The target was a eukaryotic iron-binding protein with a CDGSH-type zinc finger domain.

Target sequence: MSVVVRAGQINAEIKKDVDKVVDMLKAEDLPKKAVFCRCWKSKKFPYCDGAHAKHNTETGDNVGPLIVEKAA

The site consisted mostly of loops, with parts of strands and helices, and mixed hydrophobic patches with charged side chains. The binder was an antibody Fv with a heavy chain (HC) and a light chain (LC).

Starting design: VH: QVQLVQSGPEVKKPGASVKVSCKASGYTFDYYDISWVRQAPGQGLEWLGWINPRSGDTNYAQKFQGRVTMTTDTSTSTASMELRSLRSDDTAVYYCARLRFGFLDDDPDSFFYYFGPWGQGTLVTVSS VL: DIQMTQSPVSLSASVGDRVTITCRASQSIGSTLNWYQQKPGRAPKLLIYYTDKLATGGPSRFSGRGSETEFSLTISSLQPEDFATYYCQQADFEYATFGQGTKLEIK

Modelled complex:
Amino acid sequence: MSVVVRAGQINAEIKKDVDKVVDMLKAEDLPKKAVFCRCWKSKKFPYCDGAHAKHNTETGDNVGPLIVEKAA
Amino acid sequence: QVQLVQSGPEVKKPGASVKVSCKASGYTFDYYDISWVRQAPGQGLEWLGWINPRSGDTNYAQKFQGRVTMTTDTSTSTASMELRSLRSDDTAVYYCARLRFGFLDDDPDSFFYYFGPWGQGTLVTVSS
Amino acid sequence: DIQMTQSPVSLSASVGDRVTITCRASQSIGSTLNWYQQKPGRAPKLLIYYTDKLATGGPSRFSGRGSETEFSLTISSLQPEDFATYYCQQADFEYATFGQGTKLEIK
């Protein structure tokens, strides 16, 4: 008989005082290459700050950012 | 073009406070942190901290924790730094600079941070 | 906190010389090391980022190397316009720290 293991929170740290974390951005307000957090640990959330690298080193994970580049 | 234009020189007495402003143009203001660095006459560069314009979150150098307050106003693209309880050894040129973050060749393990461009600097003189 | 130590504090050299400035971190910083050039009365200017990447428009006579705790900046053939003070800097998502600077004087 297998035991169902519940995962912990994906978001342990970011904006815990709101009901749902949502960021709405306009494409024209972004730099040509914008880098977004996918680790839920960036202190510059929703933008990447490199925290995924430390997380990966400590846990053996493979999380990386989302990179969005505007067309020329 | 990216520009950071700072407020004019200040002369203060010991014990007073000073507020230096830095108006940014030519880039997405809330994407990049604003860093503050000072340089006493004939001395090296000293980092005071930076502020995230989007969240208002700050990182201050330990030496300045408790004496410095950094703020931003996104509607005017302006960053400000206030240094309190001034001493004569706070006499320095104060710079704002944009903190840039990126990756080499889209390799997320090769990220970098550096400052640029810099404001022109603001001389703050603290004397009796 | 990470401390950055540069050497020498100052040096004099002739036009055409090869000069090297070193920077040591008190703990490993990987490759997150930058170099800035500052001329008198001017704001610093980025010269090298991520240990060995030349800033856009920078002269090719400047090169950087190193990793972890030991870094260097080399000017392969010193020019008159290279009279300046050079700063190394560590920066990551939490902190930035400058070395104390190296003043380069041209004989």

Residues were numbered sequentially along each chain, not by an antibody scheme; those without an HC or LC label belong to the target. All complexes were modeled, and all binding outcomes were predicted rather than measured.

## Mutant 1

HC Tyr31Ile and HC Tyr32Phe altered CDR-H1. HC Tyr31 had contacted target Pro31, Ala34 and Tyr47 and hydrogen-bonded to the Val35 backbone; HC Tyr32 had grazed Pro31. Here the mutations sharply lowered predicted binding, and the start remained the running best. No reliable pose emerged to show why.

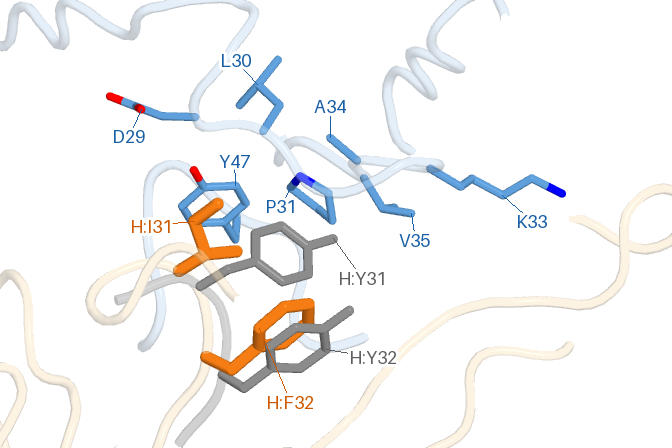
HC Tyr31Ile and HC Tyr32Phe near target Pro31, Val35 and Tyr47, with old side chains gray, new ones orange and target residues blue. Only one of the repeated predictions is pictured each time, with dashes for its possible hydrogen bonds; the text follows the consensus of the predictions, so the two can differ.

## Mutant 2

HC Asp30Tyr, HC Phe101Met and LC Phe93Asn replaced residues that had, respectively, brushed Tyr47, brushed Val35 and Cys48, and rested against Asp49. In this model, they appeared to leave the binder worse at binding. Its placement was uncertain, and no single mutation could be blamed.

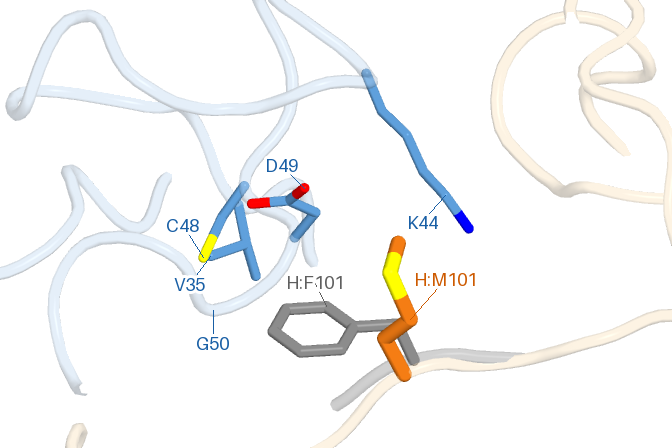
HC Phe101Met near target Val35 and Cys48.

## Mutant 3

HC Tyr31Phe removed the hydroxyl from the ring beside Val35, while HC Asp106Asn changed a residue without steady contact. With these mutations, predicted affinity fell. The ring now met Leu30, Pro31, Phe36 and Tyr47, but the Val35 hydrogen bond was gone. That loss was the likelier cause, since HC Asn106 also lacked steady contact.

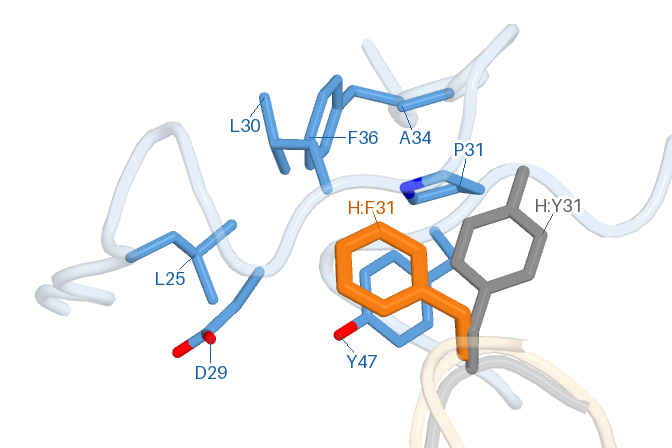
HC Tyr31Phe among target Leu30, Pro31, Phe36 and Tyr47.

## Mutant 4

HC Asp33Ala and HC Arg54Tyr replaced the salt-bridge partners of Lys44 and Asp23, and HC Tyr113Met replaced a hydrogen-bond donor to the Asp49 backbone. This variant underperformed the running best in predicted binding. It could not be placed confidently, perhaps because three polar anchors changed at once.

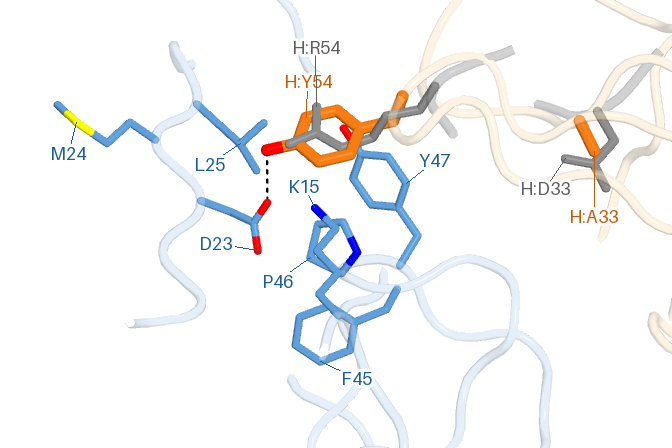
HC Arg54Tyr and HC Asp33Ala with target Asp23, Pro46 and Tyr47.

## Mutant 5

HC Thr28Ser trimmed a residue that had touched Asp29 and Pro31 and hydrogen-bonded to the Asp29 backbone; HC Asp30Thr changed one grazing Tyr47. All told, the variant was predicted to bind far more strongly and became the running best.

HC Ser28 bonded instead to the Leu30 backbone and lay against Leu30 and Pro31, while HC Thr30 only skimmed Asp29 and Tyr47. The smaller serine may have fitted this loop better, and removing a negative charge near Asp29 may also have helped.

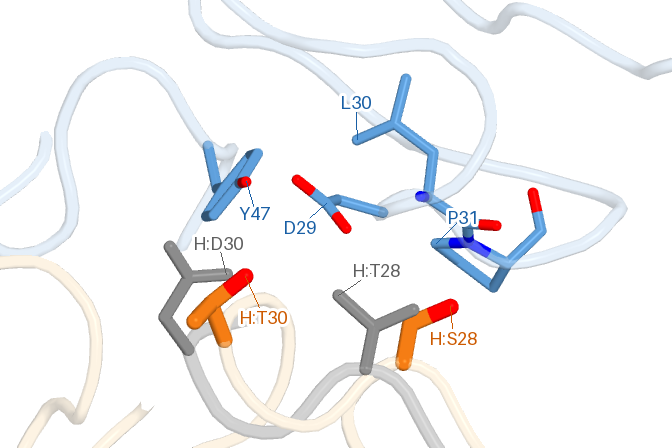
HC Thr28Ser and HC Asp30Thr beside target Asp29, Leu30 and Pro31.

## Mutant 6

In CDR-L3, LC Ala91Ile changed a residue without steady contact, and LC Phe93Glu replaced a ring lying against Lys43 and Asp49. Here the pair raised predicted binding and was carried forward. LC Ile91 stayed uninvolved and LC Glu93 kept only the Asp49 contact, so the contacts did not explain the gain.

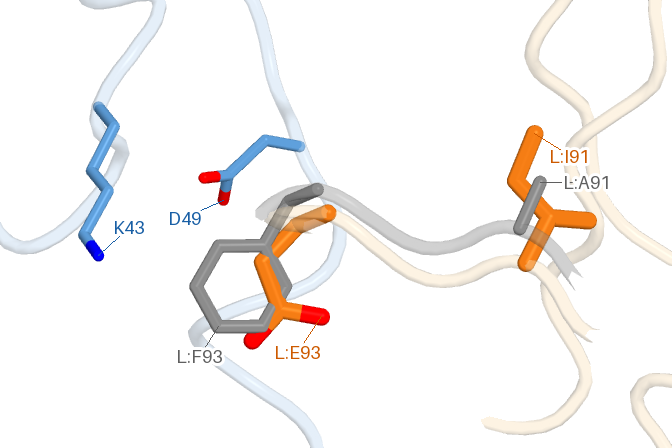
LC Phe93Glu and LC Ala91Ile with target Lys43 and Asp49.

## Mutant 7

HC Tyr113Arg replaced the CDR-H3 ring on Asp49, and LC Gly30Tyr altered a position off the interface. In this model, the mutations appeared to weaken binding. HC Arg113 kept the backbone hydrogen bond but lost the packing, and HC Phe101 lost contact with Cys48 and Asp49. LC Tyr30 found no partner, so looser packing around Asp49 was a plausible cause.

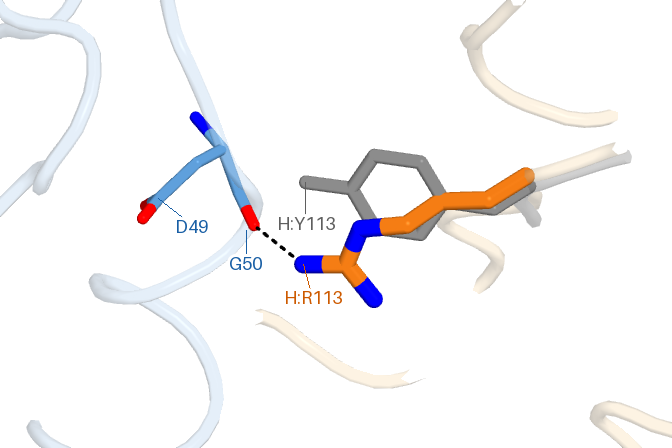
HC Tyr113Arg beside target Asp49 and Gly50.

## Mutant 8

HC Tyr113Arg, again at Asp49, was paired with HC Asn52Leu, at a CDR-H2 position that had grazed Lys44. With this modification, computed affinity fell. HC Leu52 settled against Lys44 and Tyr47, but HC Arg113 and HC Phe101 again lost packing around Asp49, which probably outweighed the new contacts.

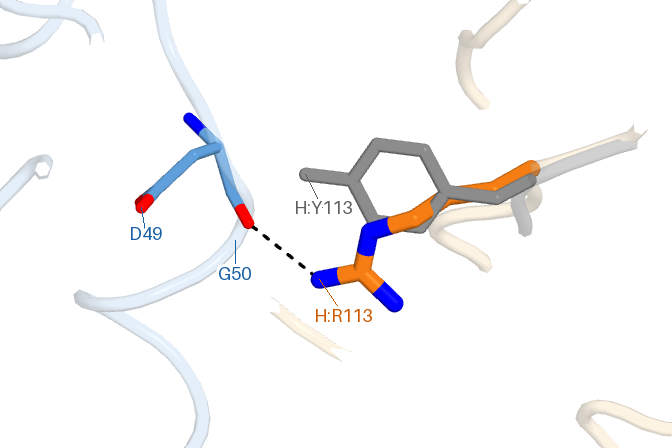
HC Tyr113Arg with target Asp49 and Gly50.

## Mutant 9

HC Ser28His enlarged the residue on Leu30 and Pro31. HC Arg54Glu reversed a charge that had paired with Asp23, on a side chain lying across Leu25, Pro46 and Tyr47. The variant's predicted binding fell far short of the running best. HC His28 kept the hydrogen bond, whereas HC Glu54 scarcely reached the target, suggesting repulsion by Asp23.

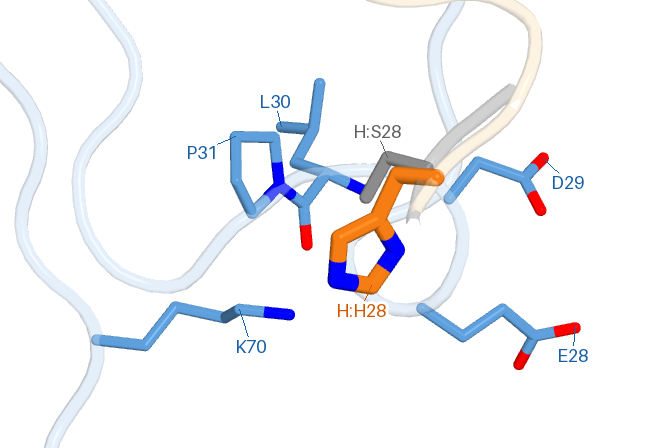
HC Ser28His beside target Asp29, Leu30 and Pro31.

## Mutant 10

HC Asn52Asp changed the residue grazing Lys44, and HC Arg54Phe replaced the partner of Asp23. All told, the variant was predicted to bind far more weakly. HC Asp52 remained peripheral. HC Phe54 covered Leu25, Pro46 and Tyr47 but set a nonpolar ring against Asp23, probably a costly exchange for the salt bridge.

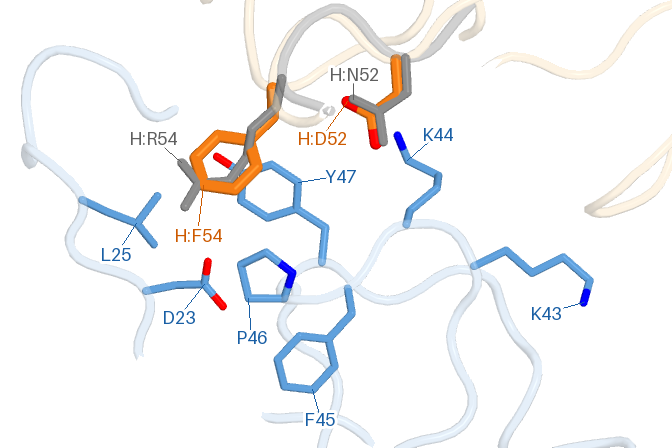
HC Arg54Phe and HC Asn52Asp near target Asp23, Lys44 and Tyr47.

## Mutant 11

HC Tyr31Lys replaced the ring among Pro31, Ala34 and Tyr47, and HC Phe111Leu the ring on Gly50 and Ala53. Here the mutations greatly lowered predicted binding. No dependable pose resulted, though a charged lysine probably suited the tyrosine's hydrophobic surroundings poorly.

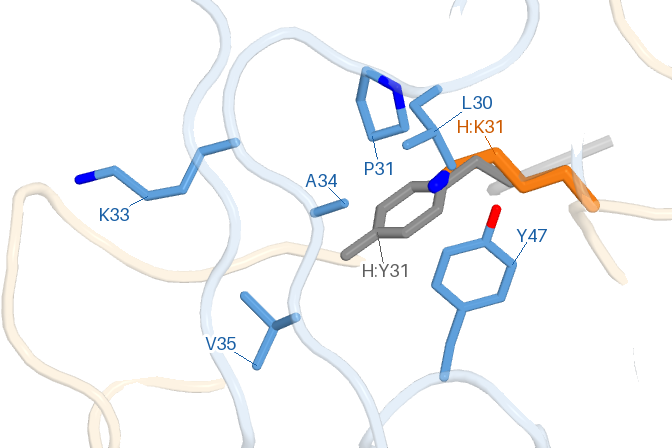
HC Tyr31Lys near target Pro31, Ala34 and Tyr47.

## Mutant 12

HC Ser28Trp and HC Tyr31Phe replaced the residues hydrogen-bonded to the Leu30 and Val35 backbones. In this model, they appeared to leave the binder much worse at binding. The pose was unresolved, but tryptophan's bulk may have compounded the loss of the tyrosine hydroxyl.

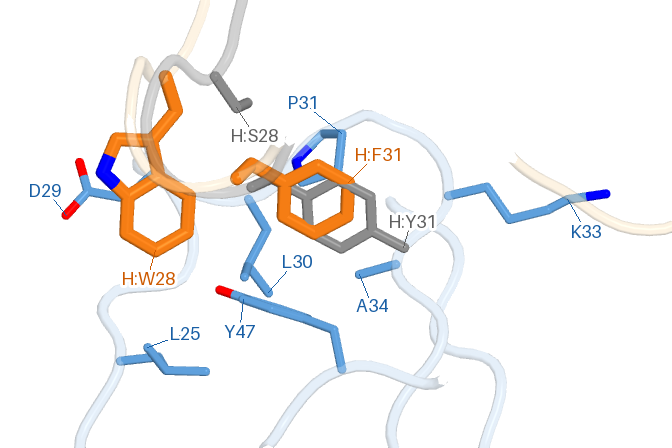
HC Tyr31Phe and HC Ser28Trp near target Leu30, Pro31 and Tyr47.

## Mutant 13

HC Phe103Met replaced a ring touching Val35, His52, Pro65 and Ile67; HC Asp106Pro changed a residue with no steady partner. With these mutations, predicted affinity dropped. HC Met103 retained only Ile67, and new polar contacts from HC Asp105 to Lys33 and HC Asp109 to His52 apparently did not compensate. The proline could also have constrained CDR-H3.

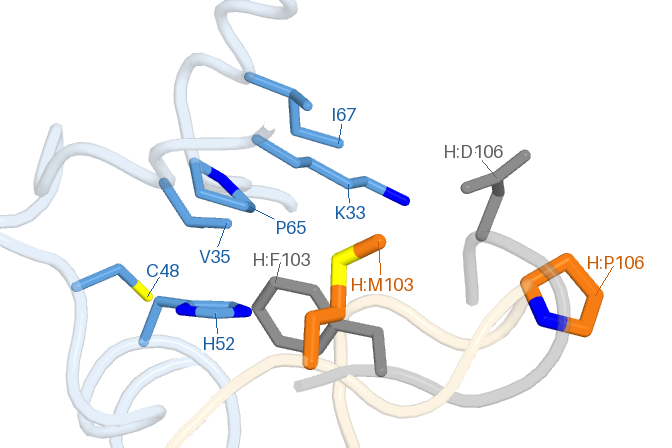
HC Phe103Met and HC Asp106Pro with target Val35, His52, Pro65 and Ile67.

## Mutant 14

HC Tyr32Ser removed a ring from Pro31, and HC Phe111Asn removed one from Gly50 and Ala53. The variant's modeled binding underperformed the running best. HC Ser32 lost contact and HC Asn111 only skimmed the surface, suggesting that small polar residues covered these patches poorly.

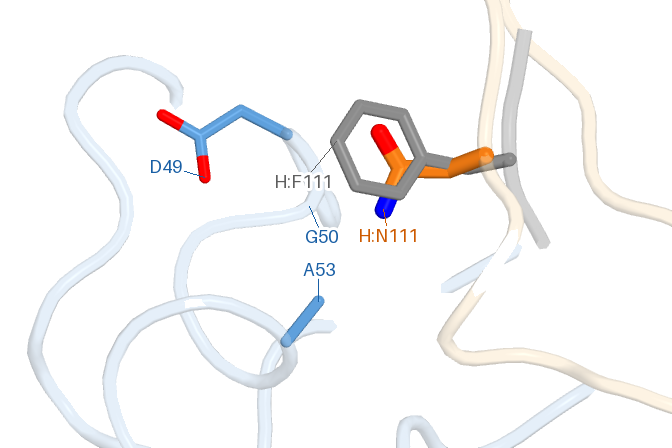
HC Phe111Asn near target Asp49, Gly50 and Ala53.

## Mutant 15

HC Asn52Leu, near Lys44, joined HC Pro108Val and HC Phe111Tyr. The proline had touched Pro65 and bonded through its backbone to His52; the phenylalanine had covered Gly50 and Ala53. All told, the variant was predicted to bind more strongly and became the running best.

HC Val108 and HC Tyr111 preserved those contacts, HC Leu52 packed against Lys44 and Tyr47, and LC Glu93 gained a salt bridge to Lys54. The added contacts plausibly helped, although no mutation was tested alone.

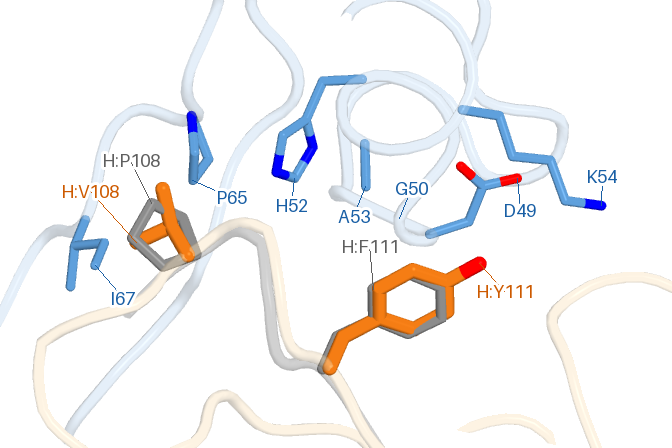
HC Phe111Tyr and HC Pro108Val with target Gly50, His52, Ala53 and Pro65.

## Mutant 16

HC Arg54Tyr replaced the partner of Asp23, which also lay near the like-charged Lys15; HC Tyr113Arg replaced the ring on Lys44 and Asp49. Here predicted binding held about steady, and the pair was not kept. HC Tyr54 hydrogen-bonded to Asp23 and retained the packing, while HC Arg113 kept only its hydrogen bond. Relief of repulsion from Lys15 may have offset the lost ring.

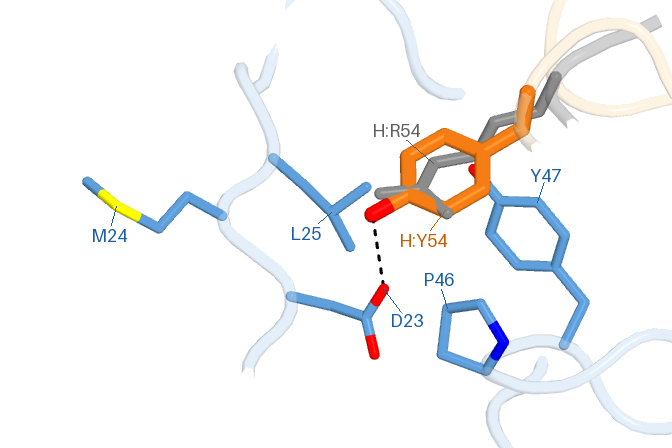
HC Arg54Tyr among target Asp23, Leu25, Pro46 and Tyr47.

## Mutant 17

HC Tyr32Leu changed the ring on Pro31, and HC Tyr111Phe reverted the one on Gly50 and Ala53. In this model, the pair appeared to weaken binding. HC Leu32 lost Pro31 and HC Phe111 lost Ala53. The links from HC Asp109 to Asn56 and LC Glu93 to Lys54 also disappeared; either mutation could have contributed.

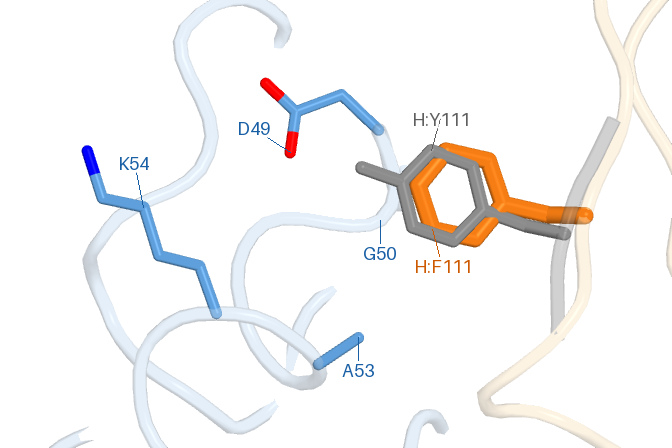
HC Tyr111Phe near target Gly50, Ala53 and Lys54.

## Mutant 18

HC Tyr31Val and HC Tyr32Lys replaced both rings touching Pro31. With these mutations, predicted affinity fell steeply. HC Val31 kept Pro31 and Tyr47 but lost Ala34 and the Val35 bond, and HC Lys32 made no steady contact. HC Ser28 also lost its Leu30 bond, suggesting that CDR-H1 had loosened more widely.

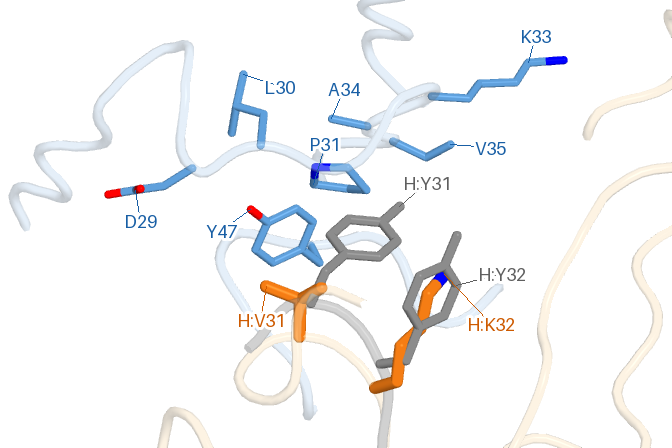
HC Tyr31Val and HC Tyr32Lys near target Pro31, Ala34, Val35 and Tyr47.

## What the predictions favored

Mutant 15 was the overall best, with predicted binding far better than the start. It carried HC Thr28Ser, HC Asp30Thr, HC Asn52Leu, HC Pro108Val, HC Phe111Tyr, LC Ala91Ile and LC Phe93Glu.

Final design: VH: QVQLVQSGPEVKKPGASVKVSCKASGYSFTYYDISWVRQAPGQGLEWLGWILPRSGDTNYAQKFQGRVTMTTDTSTSTASMELRSLRSDDTAVYYCARLRFGFLDDDVDSYFYYFGPWGQGTLVTVSS VL: DIQMTQSPVSLSASVGDRVTITCRASQSIGSTLNWYQQKPGRAPKLLIYYTDKLATGGPSRFSGRGSETEFSLTISSLQPEDFATYYCQQIDEEYATFGQGTKLEIK

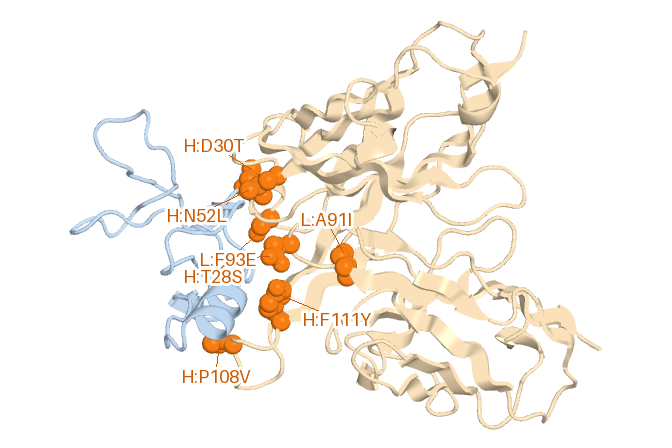
The final complex, with the target pale blue, the binder pale orange and side chains differing from the start as orange spheres.

Because mutations always came in groups, preferences at single positions remained inferences. In CDR-H1, the predictions favored a small hydrogen-bonding serine at HC 28 and tyrosines at HC 31 and HC 32 around target Pro31. Every mutant replacing HC Tyr31 fared worse, even with phenylalanine.

In CDR-H2, they favored leucine at HC 52 and a side chain at HC 54 able both to pack and to donate a hydrogen bond to Asp23: arginine, or possibly tyrosine. In CDR-H3, they favored aromatic rings at HC 101, HC 103, HC 111 and HC 113, covering Val35, Pro65 and the stretch from Cys48 to Ala53. Acidic residues met the target's lysines: HC Asp33 paired with Lys44, LC Glu94 with Lys43, and LC Asp92 and LC Glu93 with Lys54.

The predictions argued against bulk at HC 28, an acidic or purely nonpolar residue at HC 54, and trading interface rings for small or flexible side chains.